# Minibinder mutations against the VPS28 C-terminal domain

The binder covers a largely helical surface on the C-terminal domain of Arabidopsis thaliana vacuolar protein sorting-associated protein 28 homolog 2. Stretches from both ends of the domain meet here, mixing hydrophobic side chains with polar and charged ones.

Target sequence: SNSASIVAECVQNFITSMDSLKLNMVAVDQVYPLLSDLSASLNKLSILPPDFEGKTKMKEWLSRLSKMGAADELTEQQSRQLHFDLESSYNSFMAAL

Starting minibinder, 87 residues: PRPLTPAERRARRRRVARLERQADAALAEAVRRHPGRRDDLRRLRRRIEGLVLVYNLALAEDDVEEIERAYAQAADYLDLIQKIAAQ

Predicted starting complex, target first:
């Protein structure tokens, strides 16, 4: 069904985002599109509640990144926090299925 | 690209089941040898779990490109766990 395709999209977007950060892709113009794609895919999945942790966290990060310059880089602390937030959200996503 | 035959589909189901058994065995060994890396190893295993879900969804839809991509991604994570288990 349409839901199955959206679930697969969400998983792939989570994994792409987490892998990119592990490979030290930390420039805002590299990170923002990854989180935007992830957020969009999560918003398509109607079985998730509107306050699902992953939706909230990614929205907060997108807002934060939108206030930075495109060539700015996440600090080491920001990168660690984003990675933690992505991993936590991914675990919650998999549990909610 | 053409749909999978029933035999090809069965082989794909067996292949991913084998990958999951290998991942569970490699995880147990890697955690036993390197208990300080337990959380990192469990993180890798959870990525395999998600990619197997993608694989099975793609298999149900005959999305051959996604089937093979998800398998290759899962196999890469398995390789990482196996390398740690061998250290």
């Amino acid at each position: 069904s349409n839901s199955a395709s959206i679930v697969a999209e969400c998983v792939q977007n989570f994994i792409t985002s987490m892998d990119s950060l592990k490979l030290n892709m930390v420039a805002v113009d590299q990170v923002y599109p990854l989180l935007s794609d992830l957020s969009a895919s999560l918003n398509k999945l109607s079985i998730l509640p509107p306050d699902f942790e992953g939706k909230t966290k990614m929205k907060e990060w997108l807002s934060r990144l939108s206030k930075m310059g495109a060539a700015d880089e996440l600090t080491e602390q920001q990168s660690r926090q984003l990675h933690f937030d992505l991993e936590s959200s991914y675990n919650s996503f998999m549990a909610a299925l | 690209p053409r749909p999978l035959t029933p035999a090809e589909r069965r082989a794909r189901r067996r292949r991913v089941a084998r990958l999951e058994r290998q991942a569970d065995a490699a995880l147990a060994e890697a955690v036993r040898r390197h208990p300080g890396r337990r959380d990192d190893l469990r993180r890798l295993r959870r990525r395999i779990e998600g990619l197997v879900l993608v694989y099975n969804l793609a298999l149900a839809e005959d999305d051959v490109e996604e089937i093979e991509r998800a398998y290759a991604q899962a196999a890469d994570y398995l390789d990482l766990i196996q390398k740690i288990a061998a250290q």

The binder's second helix supplies most of the starting interface, reaching from target Ala4 and Val7 at one end to Asp19 and Glu87 at the other. Its third helix adds hydrogen bonds to target Gln12 and Asp19. All structures and binding effects here are computed, not measured. Each candidate is compared with the parent sequence, meaning the best design so far.

1. How does R43H/V54W compare with the starting sequence? It is predicted to underperform by a wide margin. Binder His43 keeps arginine's contact with target Glu87 and adds His83. Binder Val54 lay against target Ala8 and Val11, whereas tryptophan touches only Ala8. The indole may fit poorly there, but neither mutation can be blamed alone.

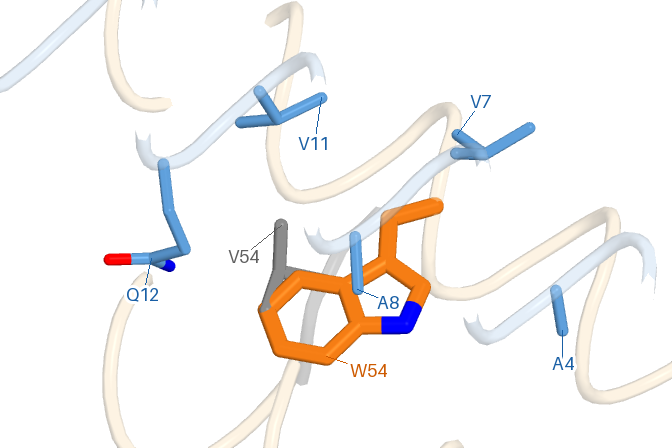
V54W beside target Ala8 and Val11, with the old side chain gray, the new one orange and target residues blue. The close-ups each come from a single predicted structure, whose polar contacts are dashed; some don't hold up in repeat predictions, and the text doesn't count them.

2. Does R46F show enhanced affinity over the parent sequence? No, predicted affinity is greatly diminished. Binder position 46 keeps its backbone hydrogen bond to target Tyr90, but trades a hydrogen bond to Asn91 for packing against Tyr90. Nearby, binder Glu49 loses contact with target Met94, suggesting that the rigid ring is awkward to accommodate.

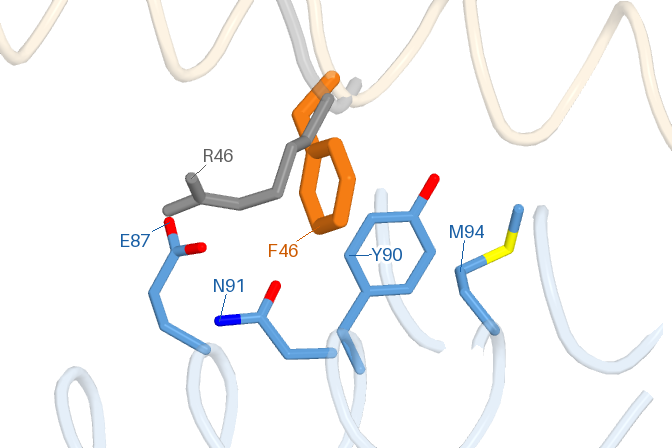
R46F near target Tyr90, Asn91 and Met94.

3. Might R46L/L51Y/A60E be expected to bind more poorly? No, predicted binding is similar, and the parent stays. Binder Leu46 gives up arginine's contacts with target Asn91. Binder Tyr51 retains target Ile15, adds Val11 and hydrogen-bonds to Gln12, while binder position 60 makes no lasting contact either way. Gains and losses may cancel.

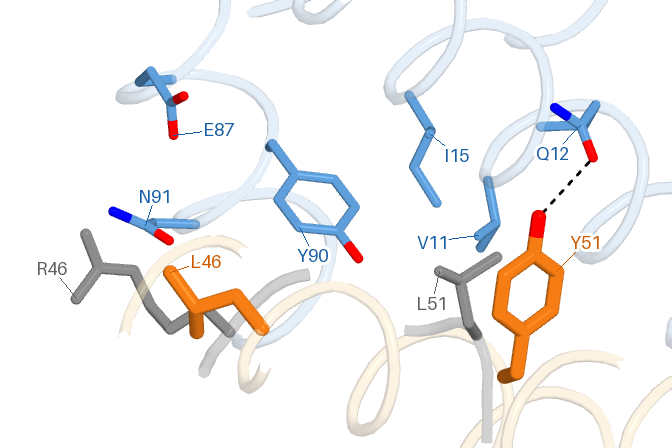
L51Y and R46L with target Val11, Gln12, Ile15, Tyr90 and Asn91.

4. Should I prioritize V54L when choosing which binders to make? No, computed binding falls sharply. Leucine touches target Ala8 and Val11 just as valine did, but binder Leu57 loses target Ala4, and binder Gln73 loses its hydrogen bond to target Gln12. Leucine's different branching may disturb how the neighboring residues sit.

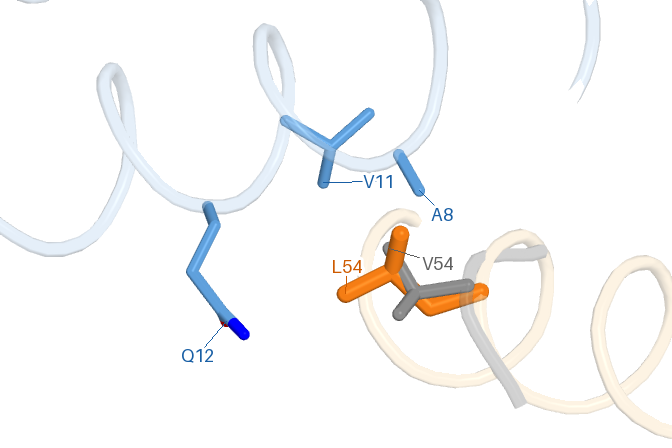
V54L beside target Ala8, Val11 and Gln12.

5. Is binding preserved, improved or reduced following R43W/R46L? It is predicted to improve, and this candidate becomes the parent sequence. Binder Arg43 rested against target Glu87; tryptophan instead meets Ile15, Met18 and Tyr90 and hydrogen-bonds to Asp19. An indole plausibly suits this hydrophobic patch with an acidic edge, offering both a broad face and an NH donor. Binder Leu46 keeps only the backbone bond to target Tyr90, and its share of the gain is unknown.

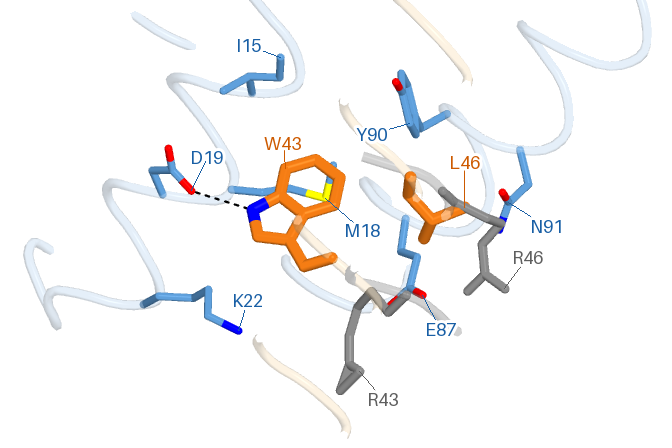
R43W and R46L with target Ile15, Met18, Asp19 and Tyr90.

6. What consequence does R47K have for binding? Modelled binding becomes stronger, so the mutation is carried forward. Like the arginine before it, binder Lys47 lies against target Ile15 and forms a salt bridge with Asp19. The unchanged contacts do not explain the gain.

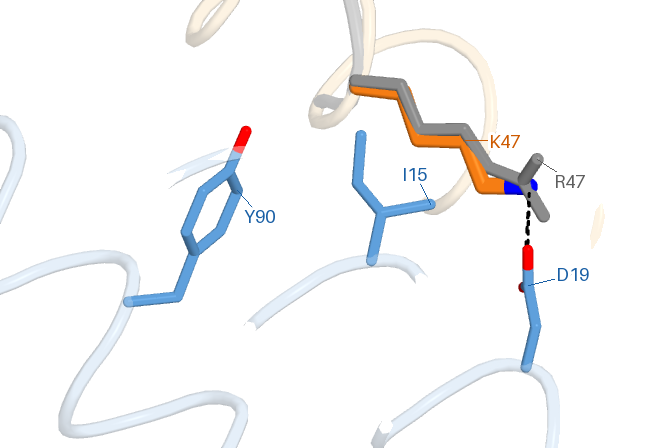
R47K near target Ile15, Asp19 and Tyr90.

7. How does L57V/Y77D measure up to the parent sequence? It probably matches it in predicted binding and is not kept. The shorter binder Val57 holds target Ala4 but exchanges Val7 for Ser3. On the binder's third helix, Tyr77 only grazed target Ile15, so aspartate has little to lose. Binder Leu53 picks up target Val7 and Phe93, perhaps compensating.

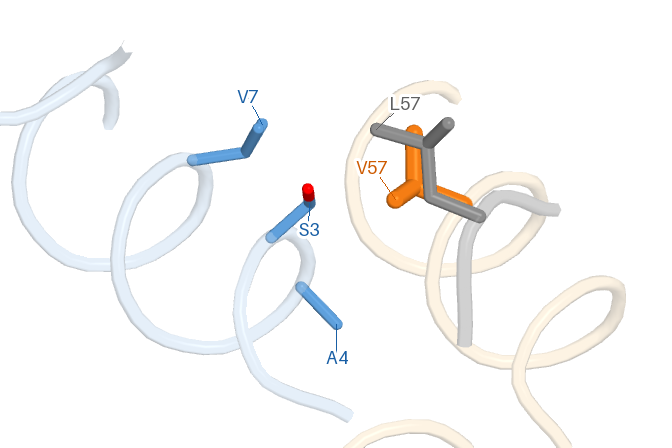
L57V beside target Ser3, Ala4 and Val7.

8. Does D40F/W43R/K47R have higher affinity than the parent sequence? No, its computed affinity is far lower. Binder Phe40 forfeits the salt bridge to target Lys22. Binder Arg43 abandons tryptophan's hydrophobic patch, and both new arginines pair with target Glu87 instead of Asp19 as the pose shifts. Any of these losses could contribute.

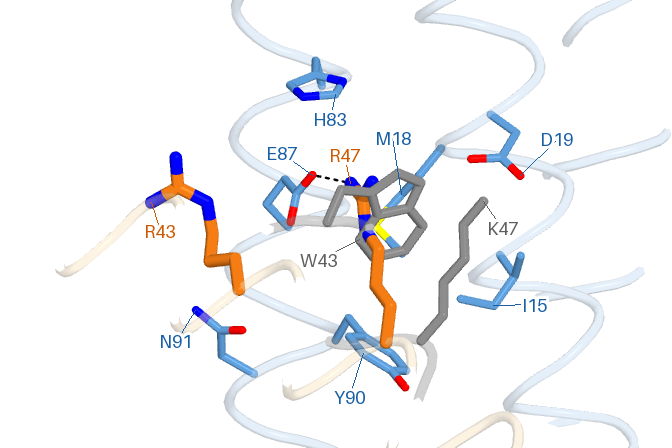
K47R and W43R with target Ile15, Met18, Asp19 and Glu87.

9. Might K47W be expected to bind the target more poorly? Yes, poorer binding is expected. Binder Trp47 spreads over target Phe14, Ile15, Met18 and Tyr90 but cannot replace lysine's salt bridge to Asp19. Binder Trp43 also loses target Ile15, Asp19 and Tyr90, suggesting that the two indoles compete for one patch.

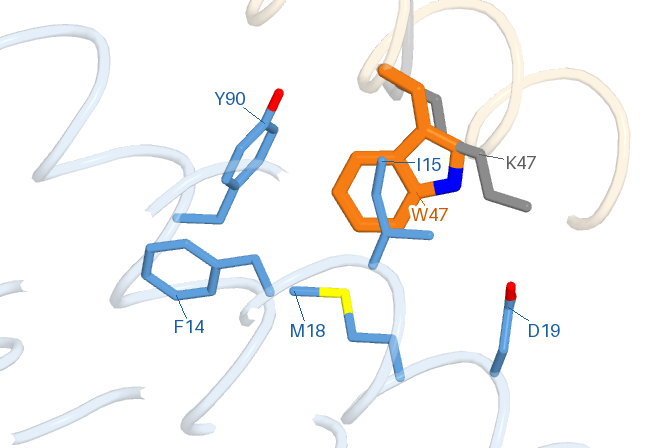
K47W among target Phe14, Ile15, Met18, Asp19 and Tyr90.

10. Should K47M be a priority for making? No, predicted binding drops steeply. Methionine touches target Ile15, Met18 and Asp19, but has no charge to pair with the aspartate. Binder Trp43 loses its hydrogen bond to that same residue, and binder Asp40 its salt bridge to target Lys22. The lysine appears to support a wider polar network.

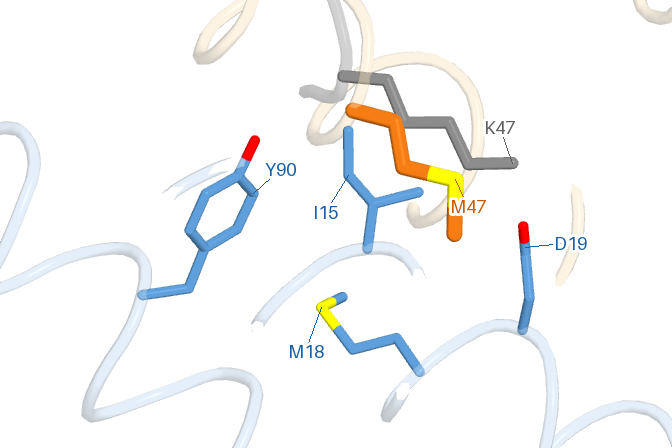
K47M near target Ile15, Met18 and Asp19.

11. Is binding preserved, improved or reduced after V16I/W43R/L53A? It is greatly reduced in the prediction. Binder Arg43 contacts target His83 in place of tryptophan's partners, and the small binder Ala53 retains target Met94 but no longer reaches Leu97. Position 16, on the binder's first helix, stays off the interface. Losing hydrophobic packing in two places may account for the drop.

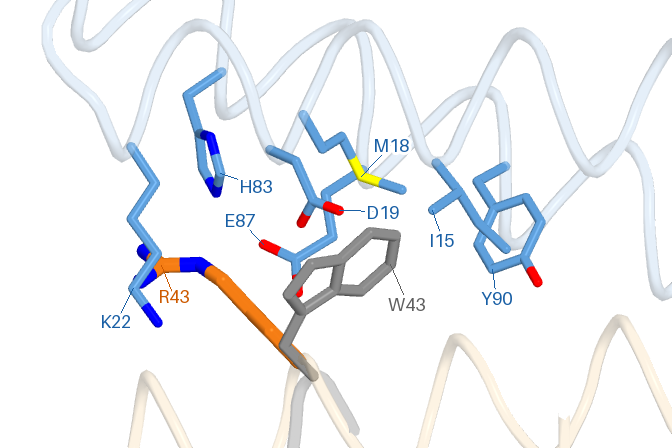
W43R with target Ile15, Met18, Asp19, His83 and Tyr90.

12. What does W43R/G50M do to binding? Predicted binding becomes much weaker, and the binder cannot be placed reliably. In the parent, binder Gly50 comes close enough to target Tyr90 for a backbone hydrogen bond. A methionine side chain might obstruct that approach, but the new contacts are uncertain and binder Trp43 is removed too.

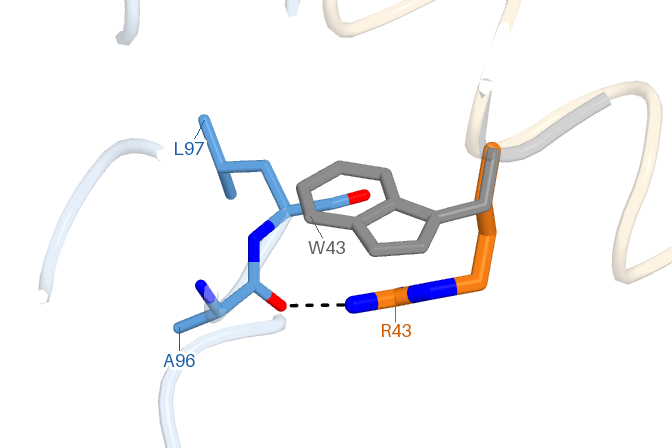
W43R with target Ala96 and Leu97, the old binder overlaid on the new pose.

13. How does W43R/E61A/Q82R fare against the parent sequence? Its predicted binding is about equal, and the parent stays. Binder Arg43 moves to target Glu87, binder Ala61 releases target Ser3 and Ala4, and binder position 82 remains out of contact. The pose shifts, breaking the salt bridges to target Asp19 and Lys22, while binder Leu46 gains packing against target Tyr90, Asn91 and Met94. That packing may compensate, and Trp43 is evidently dispensable in this combination.

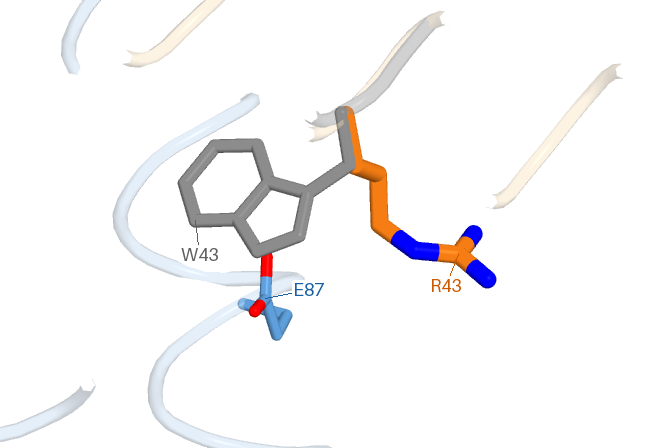
W43R near target Glu87, the old binder overlaid on the new pose.

14. Does L46F enhance affinity over the parent sequence? No, predicted affinity is slightly diminished. Binder Phe46 keeps the backbone hydrogen bond to target Tyr90 and adds packing against Glu87, Tyr90, Asn91 and Met94. These contacts do not explain the dip, though phenylalanine has now trailed both arginine and leucine here.

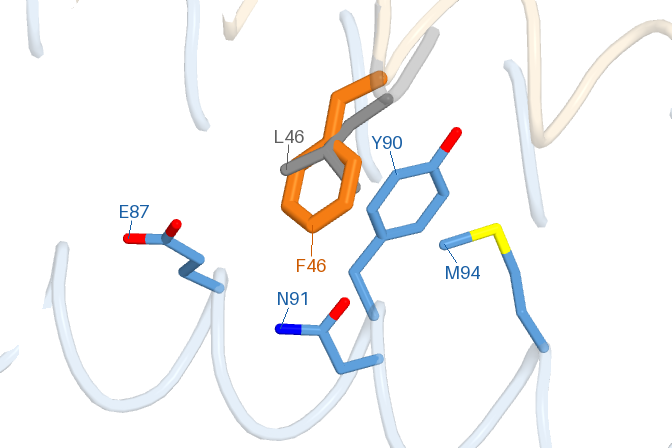
L46F beside target Glu87, Tyr90, Asn91 and Met94.

15. Might E49A/L51Y/L57F be expected to bind less well? No, it is predicted to bind slightly better and becomes the parent sequence. Binder Phe57 keeps target Ala4 and Val7 while extending to the target's Ser3, Ile47 and Leu97. Where binder Leu51 only brushed target Val11, tyrosine covers Val11 and Ile15 and hydrogen-bonds to Gln12. Binder Ala49 retains little contact with target Met94. The two rings may cover the hydrophobic surface more fully, though no single mutation can be credited.

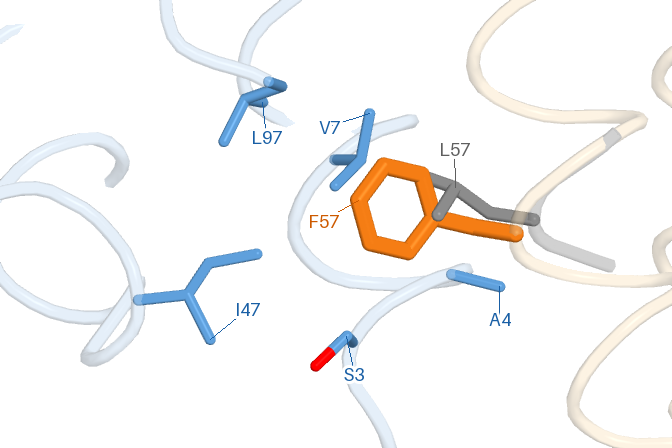
L57F among target Ser3, Ala4, Val7, Ile47 and Leu97.

16. Should I put R12Y/L53R ahead of the parent sequence? There is no particular reason to, since computed binding is essentially unchanged. Binder Arg53 loses leucine's contact with target Val7 but still lies along Met94 and Leu97, now hydrogen-bonding to their backbones. Its aliphatic stem may partly stand in for leucine. Binder position 12 has no stable target contact before or after.

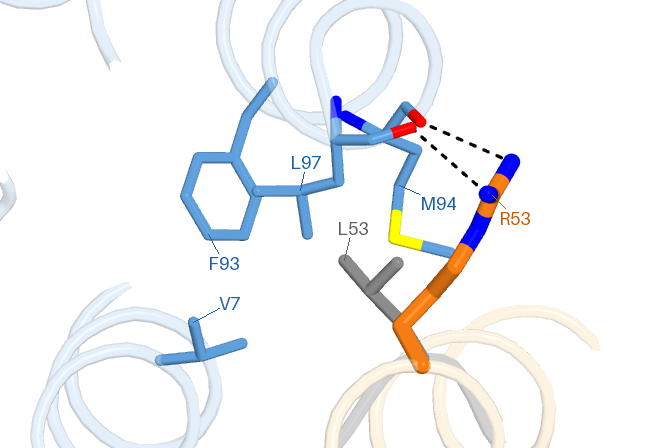
L53R near target Val7, Met94 and Leu97.

17. Is binding preserved, improved or reduced with V54F? It is predicted to be preserved, and valine stays. Binder Phe54 touches target Ala4 and Ala8, whereas valine met Val7, Ala8 and Val11. Since this parent tolerates a ring, size alone cannot explain the earlier result with leucine; shape or the surrounding sequence may matter.

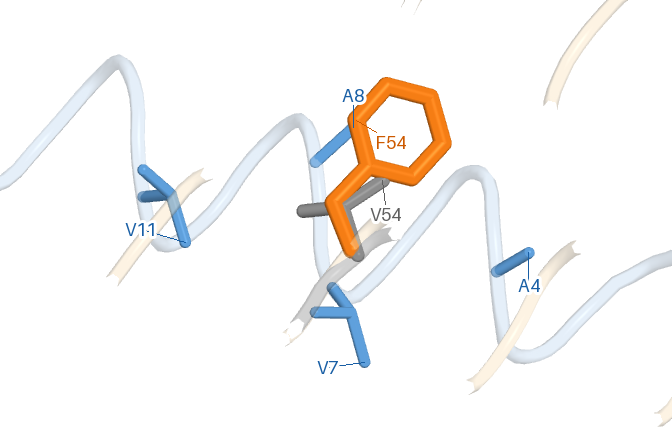
V54F beside target Ala4, Val7, Ala8 and Val11.

18. What consequence does F57L/E61S/R69A have for binding? Essentially none is predicted, and the parent is retained. Binder Leu57 reaches only target Ala4 and Val7, binder Ser61 drops glutamate's hydrogen bonds to the backbone of target Ser3 and Ala4, and binder position 69 remains off the interface. The extra contacts at this end seem to contribute little.

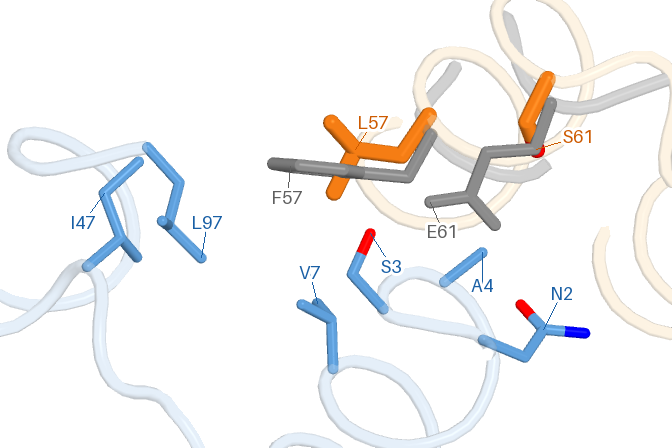
F57L and E61S with target Ser3, Ala4, Val7, Ile47 and Leu97.

The best design overall is candidate 15, carrying R43W/R46L/R47K/E49A/L51Y/L57F. It is predicted to bind far better than the start, and its interface is modelled with confidence.

Final sequence: PRPLTPAERRARRRRVARLERQADAALAEAVRRHPGRRDDLRWLRLKIAGYVLVYNFALAEDDVEEIERAYAQAADYLDLIQKIAAQ

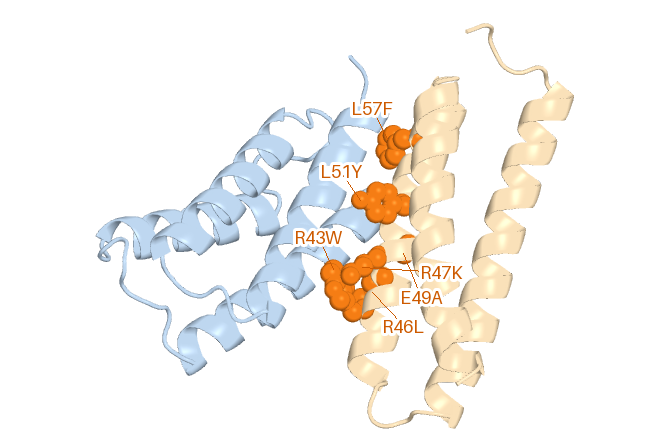
The final complex, with the target pale blue, the binder pale orange and side chains that differ from the start as orange spheres.

Against this target, the predictions favor an interface carried by the binder's second helix. At one end, they prefer binder Trp43 over target Ile15, Met18 and Tyr90, binder Lys47 paired with target Asp19, and an acidic binder residue 40 facing target Lys22. In the middle, the best design has leucine at binder position 46 and glycine at 50, both with backbone hydrogen bonds to target Tyr90, and a compact valine at 54 against target Val7, Ala8 and Val11.

Farther along, aromatic binder residues at 51 and 57 bring a slight predicted benefit together with Ala49, although leucine remains workable at 57. Binder position 53 accepts leucine or arginine, both long enough to reach target Met94 and Leu97.

The predictions argue against replacing binder Lys47 with an uncharged hydrophobic residue, and against phenylalanine at 46 or leucine at 54. Trp54, Met50, Ala53 and Phe40 also warrant caution in the binder, though each appears only alongside other mutations, and three of the four candidates restoring Arg43 fare far worse. Added packing is not favored when it costs the polar bonds to target Asp19.